# Pairing a minibinder with a strand of a Brachyspira UPF0102 protein

A helical tyrosine marks this site on the target, the UPF0102 protein BHWA1_02005 from Brachyspira. It sits beside a strand near the target's C terminus, and both a strand and a helix of the 71-residue minibinder reach it. All structures and effects described here come from computation, not from experiment.

Target sequence: MANKKIIGNLGEDIALEYLEKLGYTLIERNFKGKKTRGEIDLVMTKGVVIVFIEVKYRRQGSFGYAACSISDRKKKKLYETAEEYLIEKGLSFNQKCSFGAVLIDDTHYNREISFIEDIFI

Starting binder: QYFDVDKARPITRLRQAGDTIYVEREFITPDESHILSATLRDGEITVEDPPGVFSDELKERIRALTRRFAA

The two are predicted to dock like this:
């Protein structure tokens, strides 16, 4: 089962290709924290940094593109799920990590992809 | 002296409209924001830095990045 699931998120496939062109390498997709009940869409690496990625995909009619408004509650859940990931993989909490978001706006005529780094800063 | 991108939060945007590819990198600090942009059209890449705040190295990096999205 190394292949992507057919029921995977189209936005995740787009984001993965985009991030790989930016120099990121995939570690894992769709990590689900059993304890936190959170999900991380993409776990990537660039150099020694593990990067936890949230992907948002929007189709025509949703032009709320200005900001990826990630609520404080959602940011907290993402952070807690990332800690669960580190524990499950036997990694130190001193592991260099960062958090990012990929926003994909698809319209009839355009696809716009935004990668926002360091979303907790 | 050039803008110190290492202290900024980057946002990288890609937009494709027809045969034209637009790439932007916006660098945000608490005090300021600057945009480095490139456009690929008809095989030619134009890099824009109107304030002149980005180094030649960064301009070459966005040019290379823009080509990767065209490939």
């Amino acid at each position: 089962m190394a292949n992507k699931k057919i029921i995977g998120n189209l936005g995740e496939d787009i984001a993965l290709e985009y991030l790989e062109k930016l120099g990121y390498t995939l570690i894992e997709r769709n990590f689900k924290g059993k304890k936190t009940r959170g999900e991380i869409d993409l776990v990537m690496t660039k150099g020694v940094v593990i990067v936890f990625i949230e992907v948002k995909y929007r189709r025509q009619g949703s032009f709320g593109y200005a900001a990826c408004s990630i609520s404080d509650r959602k940011k907290k859940k993402l952070y807690e799920t990332a800690e669960e990931y580190l524990i499950e993989k036997g990694l130190s909490f001193n592991q260099k990590c960062s958090f990012g978001a990929v926003l994909i706006d698809d319209t009839h005529y355009n696809r716009e992809i935004s990668f926002i780094e360091d979303i907790f800063i | 002296q050039y803008f110190d991108v290492d202290k900024a939060r980057p946002i990288t945007r890609l937009r494709q409209a027809g045969d034209t590819i637009y790439v932007e990198r916006e660098f945000i600090t608490p005090d300021e924001s600057h945009i480095l942009s490139a456009t690929l059209r008809d095989g030619e890449i134009t890099v824009e830095d109107p304030p002149g705040v980005f180094s030649d190295e960064l301009k070459e990096r966005i040019r290379a990045l823009t080509r990767r999205f065209a490939a």

The binder's first strand runs antiparallel to the target's strand, making backbone hydrogen bonds with target Arg111, Ile113, Phe115 and Glu117. From the binder's helix, Leu65 rests against target Leu22, Arg68 bonds to the backbone of target Lys21, and Phe69 covers target Tyr18 and Lys21. Each mutant is compared with the parent sequence, meaning the best design at that point.

## Along the paired strand

The first swap is Q16L, at the far end of the binder's first strand, where Gln16 pairs with target Arg111 through the backbone. The mutant is predicted to be a worse binder than the parent sequence. It has no reliable placement on the target, and since leucine could make the same backbone bond, the contacts offer no explanation.

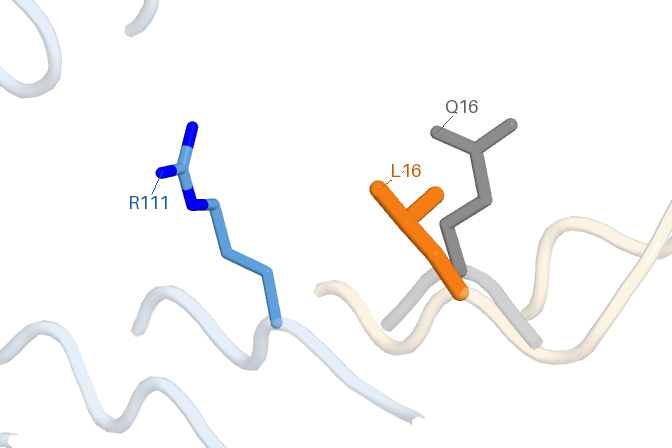
Q16L overlaid on the earlier pose near target Arg111, with the old side chain gray, the new one orange and the target blue. Each close-up shows one of several predicted models, with close polar atoms joined by dashes; the text goes by what most predictions agree on, which may be fewer bonds.

Binder Leu14 lies against target Tyr18 and pairs with the backbone of Ile113. When you put L14S into the binder, predicted affinity falls. The binding mode becomes uncertain, probably because a small polar serine cannot cover the aromatic ring as leucine does.

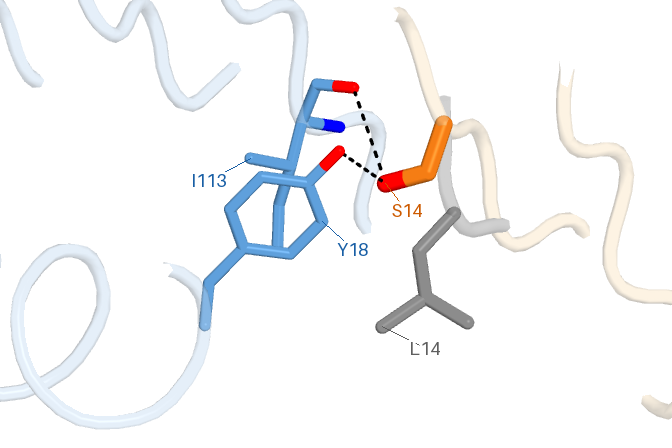
L14S with target Tyr18 and Ile113.

P10K replaces a proline near the start of the strand, which leans on target Glu117 and shares a backbone hydrogen bond with it. Modelled binding surpasses that of the parent sequence, and the swap is carried forward. Lysine keeps the same contacts. It may help by supplying the backbone NH that proline lacks, and by bringing positive charge near the glutamate.

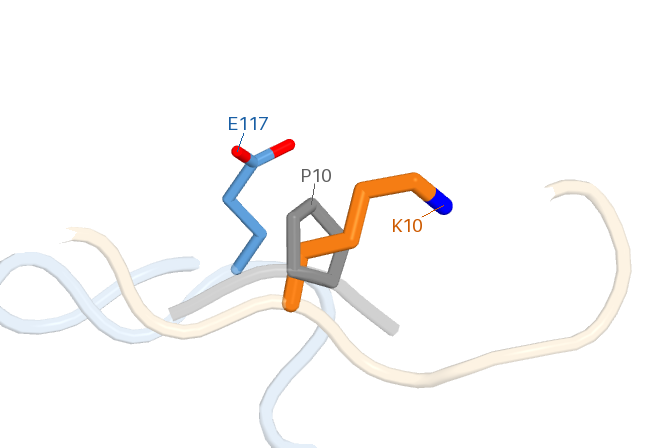
P10K beside target Glu117.

R13D reverses the charge in mid-strand, where binder Arg13 rests on target Ser114. This mutant is computed to be a poorer binder than the parent sequence. Aspartate still touches Ser114 and even hydrogen bonds to it, but it lies close to target Glu112, and repulsion between the acids plausibly outweighs the new bond.

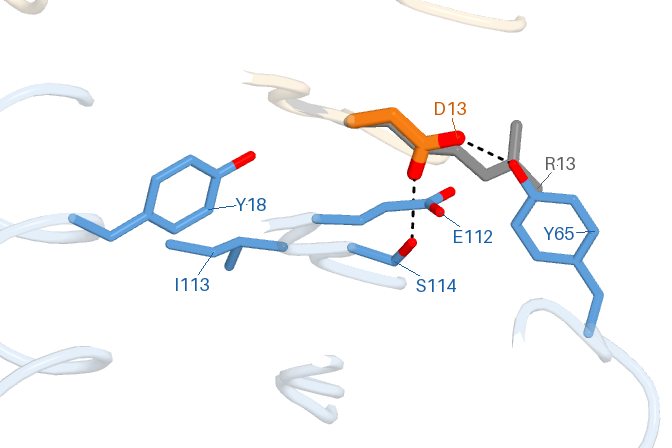
R13D among target Tyr18, Tyr65, Glu112, Ile113 and Ser114.

Q16L is now made with Lys10 in place, a background in which binder Gln16 only grazes target Asn110 and Arg111. Predicted affinity rises sharply, and Leu16 joins the parent sequence. The backbone bond to Arg111 is restored, perhaps because leucine favors an extended strand. The same swap hurt the starting design, so its benefit appears to depend on position 10, at the other end of the pairing.

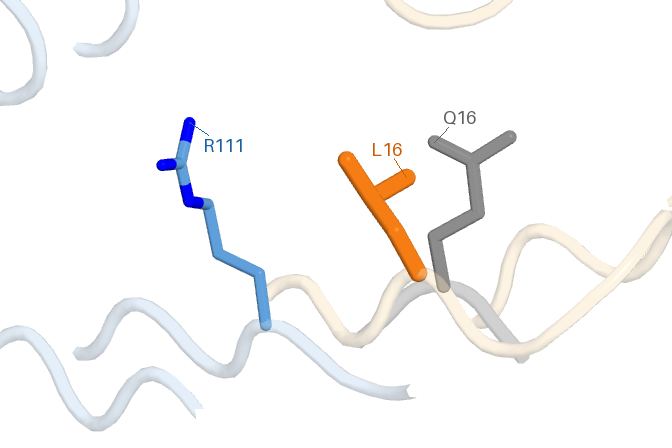
Q16L beside target Arg111.

## The strand and its flanking arginines

R13I/R68S changes the binder's strand and helix together. Arg13 contacts target Ser114, while Arg68 lies along target Lys21 and hydrogen bonds with it. Predicted binding trails far behind that of the parent sequence, and no dependable complex emerges. Serine is probably too short to hold Lys21 as arginine does, but either swap could be responsible.

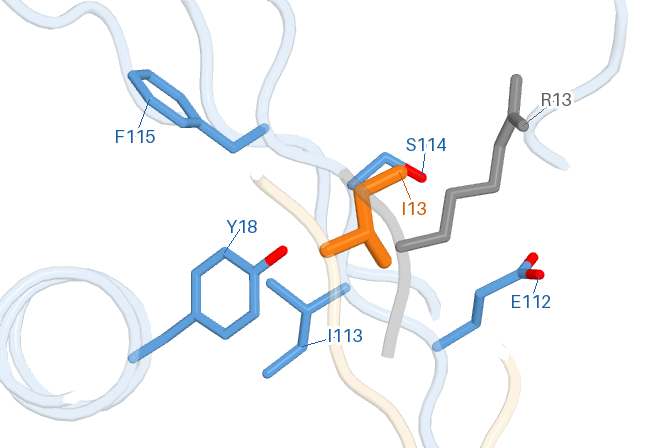
R13I overlaid on the earlier pose, with target Tyr18 and Glu112 through Phe115.

In L14R/R25Y, the binder residues replaced are Leu14, which meets target Tyr18 and Ile113, and Arg25, which forms a salt bridge from the second strand to target Glu117. The mutant is predicted to be a far worse binder than the parent sequence. Its position on the target is unresolved. Losing leucine's nonpolar cover of Tyr18 would fit the L14S result, although the new tyrosine may also contribute.

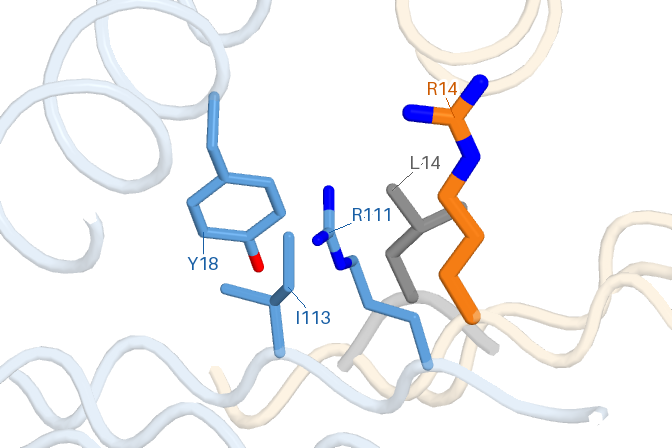
L14R superimposed on the earlier pose, with target Tyr18, Arg111 and Ile113.

K10Q/R13E alters binder Lys10, paired with target Glu117, and binder Arg13, over target Ser114. With these swaps in the binder, expected affinity falls steeply. No trustworthy arrangement is found. Removing positive charges and adding an acid probably suits this glutamate-bearing target strand poorly, though the mutant cannot apportion the loss.

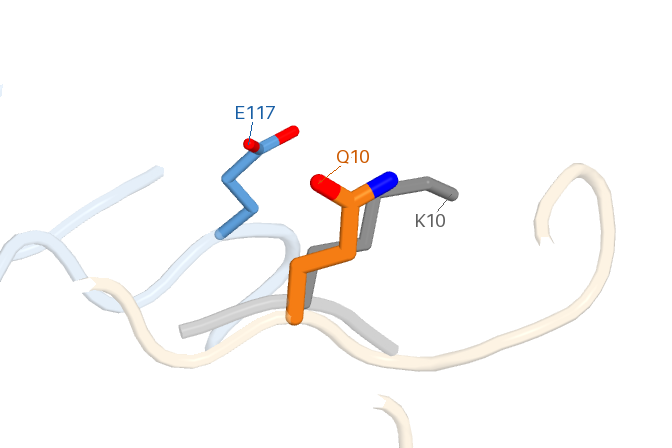
K10Q overlaid on the earlier pose beside target Glu117.

R25I changes only the second-strand arginine that bridges to target Glu117. Computed binding resembles that of the parent sequence, so Arg25 stays. Isoleucine makes no lasting contact with the target, but binder Lys10 now forms a salt bridge with Glu117. That exchange of partners may be why the arginine is dispensable here.

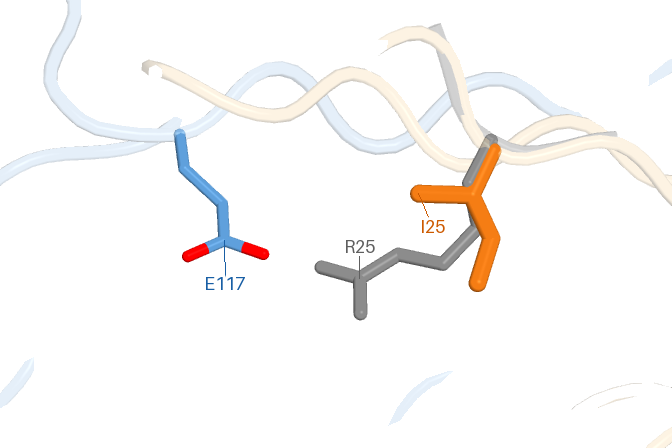
R25I with target Glu117.

## The binder's loops and C terminus

P51D/A71Q combines a swap at loop residue Pro51, which has no persistent target contact, with one at the terminal Ala71, which just brushes target Lys21. The mutant is predicted to be a better binder than the parent sequence, and both swaps are kept. Asp51 likewise lacks a steady partner, and Gln71 only skims Lys21. The contacts do not explain the gain, and neither swap can be credited alone.

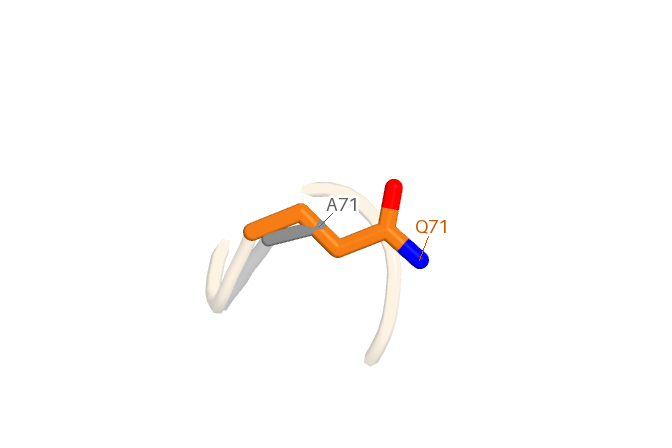
A71Q, with no target residue near enough to draw.

Binder Gly18 sits in the loop after the first strand, in glancing contact with target Tyr109. Put G18V into the binder, and modelled affinity drops a long way. The mutant cannot be placed with any certainty. Glycine allows backbone angles that valine resists, so the swap may distort the turn and the strand leading into it.

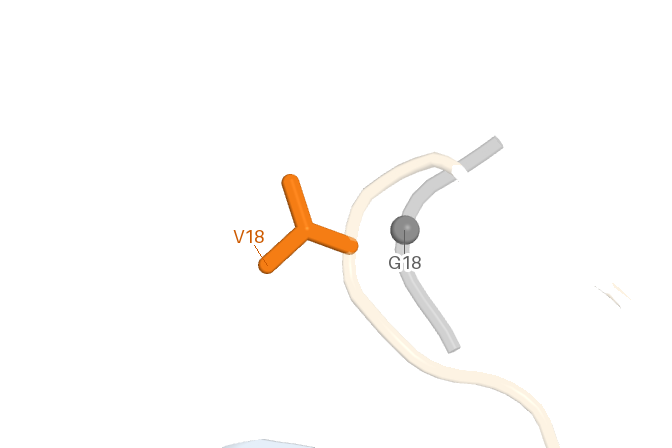
G18V, with no target residue within drawing distance.

## Around target Glu117

K10P returns the starting proline to the position where binder Lys10 lies against target Glu117 and bonds to its backbone. Predicted binding falls far short of that of the parent sequence. No convincing complex remains. This agrees with the first mutant, which also combines Pro10 with Leu16, and suggests that the strand pairs poorly with proline here.

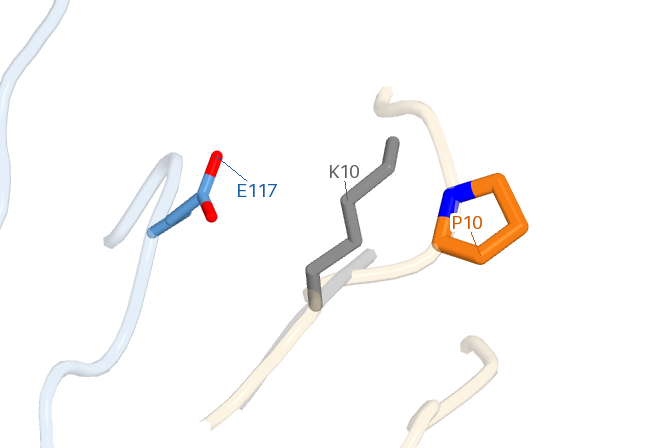
K10P laid over the earlier pose beside target Glu117.

K10Q replaces the same lysine opposite target Glu117 with a neutral amide. The mutant is computed to be a much weaker binder than the parent sequence. Glutamine keeps the backbone bond but no longer nestles against Glu117. A free backbone NH therefore seems insufficient, and lysine's long aliphatic stem, its charge or both probably matter.

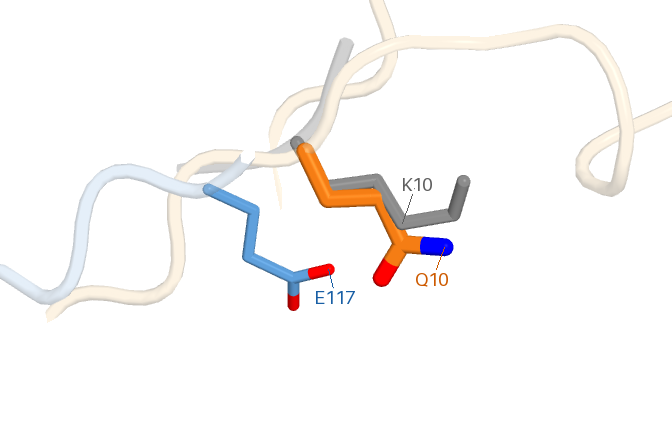
K10Q beside target Glu117.

Next door, binder Arg9 hydrogen bonds to the backbone of target Glu117. When R9L goes into the binder, predicted affinity falls heavily. Leucine makes only faint contact with target Glu117 and Asp118. The likely reason is that its side chain has neither arginine's reach nor a donor for a backbone carbonyl.

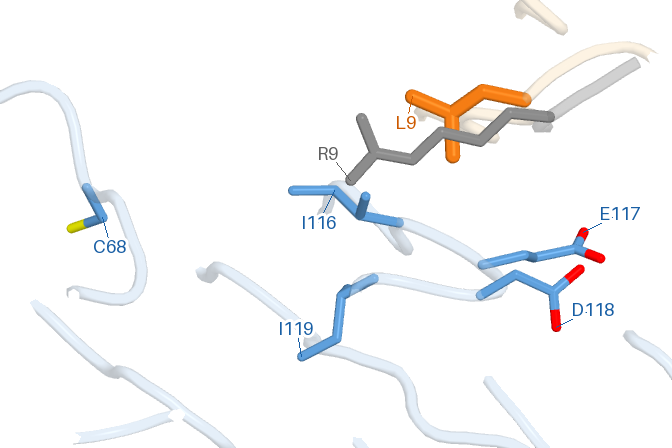
R9L with target Cys68 and Ile116 through Ile119.

## Both faces of the paired strand

R15P replaces the binder arginine that forms a salt bridge across the strands with target Glu112. Modelled binding lags far behind that of the parent sequence, with no well-defined bound position. Proline cannot make the bridge and tends to kink a strand, so charge and backbone geometry may both be involved.

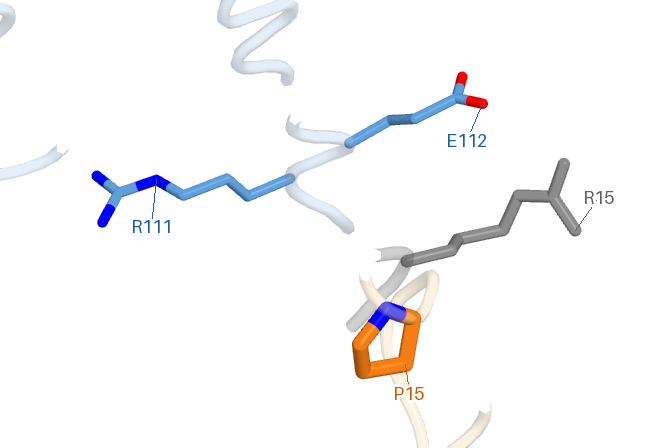
R15P with target Arg111 and Glu112.

T12I/L16E changes binder Thr12, which touches target Leu22 and uses its backbone to bond with Tyr18 and Phe115, and binder Leu16, which pairs with target Arg111. The mutant is predicted to be a far poorer binder than the parent sequence. Ile12 keeps threonine's contacts and also reaches target Glu117, whereas Glu16 loses the backbone bond and merely grazes Asn110 and Arg111. Binder Arg15 loses its bridge to target Glu112, and binder Arg9 trades its bond with Glu117 for contact with target Ile116 and bonds to the backbones of Ile119 and Ile121. An acid near Glu112 may fray that end of the pairing, but neither swap is tested alone.

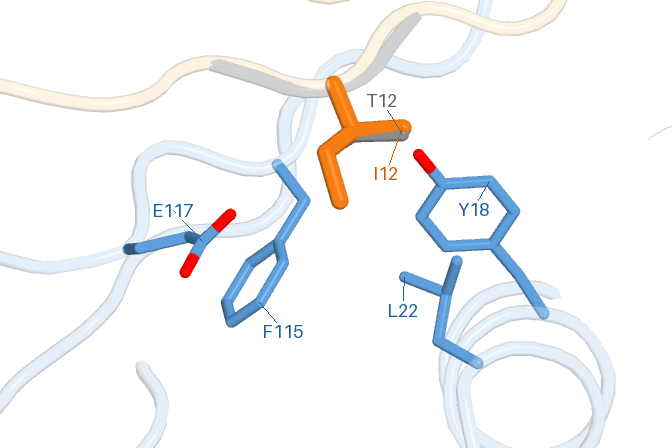
T12I among target Tyr18, Leu22, Phe115 and Glu117.

Binder Ile11 makes a hydrophobic contact with target Ile116. With I11P in the binder, expected affinity drops greatly. The complex is too uncertain to read contacts from. Proline probably both reduces the cover over Ile116 and bends the backbone between binder residues 10 and 12, which bond to the target strand.

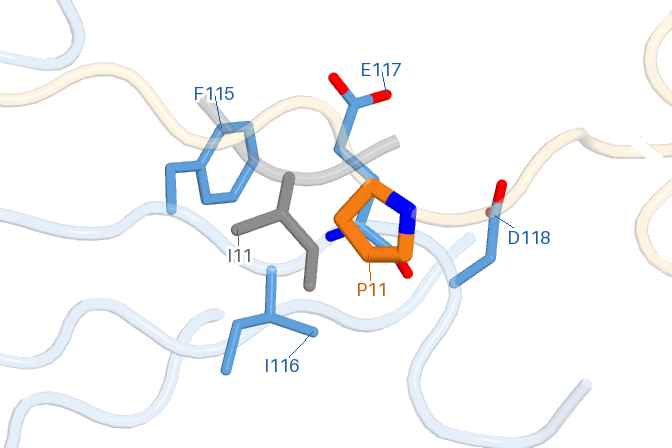
I11P overlaid on the earlier pose, with target Phe115 through Asp118.

R13L/A17L places leucines at binder Arg13, which lies on target Ser114, and Ala17, which lightly touches target Tyr109 and Asn110. Predicted binding trails that of the parent sequence by a wide margin, and the mutant has no credible placement. Every mutant lacking Arg13 fares worse, which hints that its length or charge is useful, though added bulk at position 17 could also be responsible.

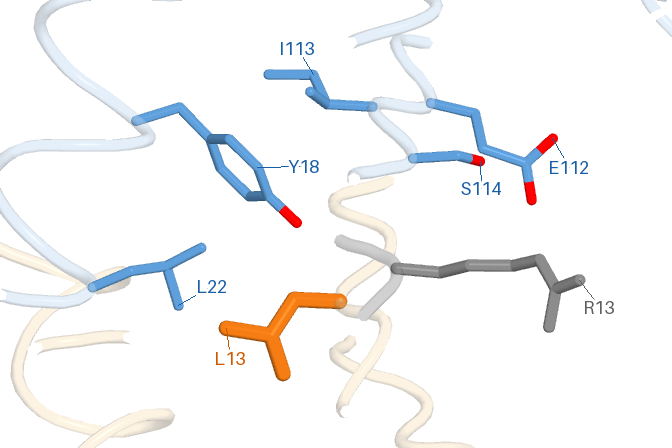
R13L superimposed on the earlier pose, with target Tyr18, Leu22 and Glu112 through Ser114.

## The interface as a whole

The best design carries P10K/Q16L/P51D/A71Q. It is predicted to bind far better than the starting design, and its interface is modelled with confidence.

Final binder: QYFDVDKARKITRLRLAGDTIYVEREFITPDESHILSATLRDGEITVEDPDGVFSDELKERIRALTRRFAQ

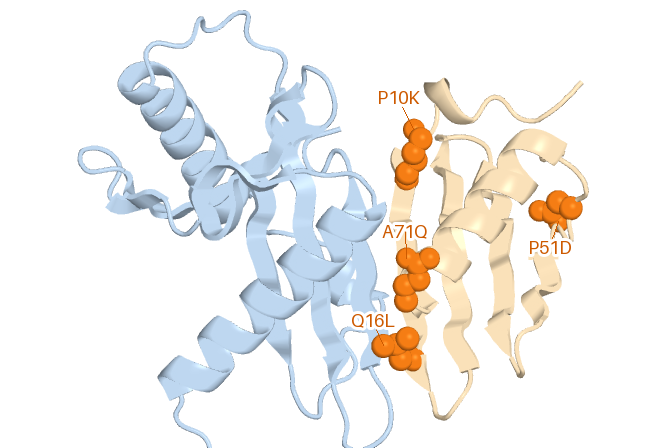
The final complex, with the target pale blue, the binder pale orange and side chains that differ from the start as orange spheres.

The predictions favor a regular strand from binder position 9 to 16, with the backbones of residues 10, 12, 14 and 16 paired to target Glu117, Phe115, Ile113 and Arg111. They favor long, positive side chains along it: Arg9 and Lys10 at target Glu117, Arg13 over Ser114, and Arg15 at Glu112. Binder Arg25 can give way to isoleucine, apparently because Lys10 takes over its salt bridge.

The favored nonpolar residues are binder Ile11 against target Ile116, Leu14 against target Tyr18, and Leu16 when Lys10 accompanies it. Binder Thr12, Leu65, Arg68 and Phe69 complete the cover over target Tyr18, Lys21 and Leu22, although none is tested by itself. Beyond the pairing, the binder does best with Gly18 in its turn, and Asp51 with Gln71 helps for reasons that remain unclear.

The predictions argue against proline in the pairing strand, acids near target Glu112, a small polar or probably a charged residue at binder position 14, and neutral replacements for the basic residues at positions 9 and 10.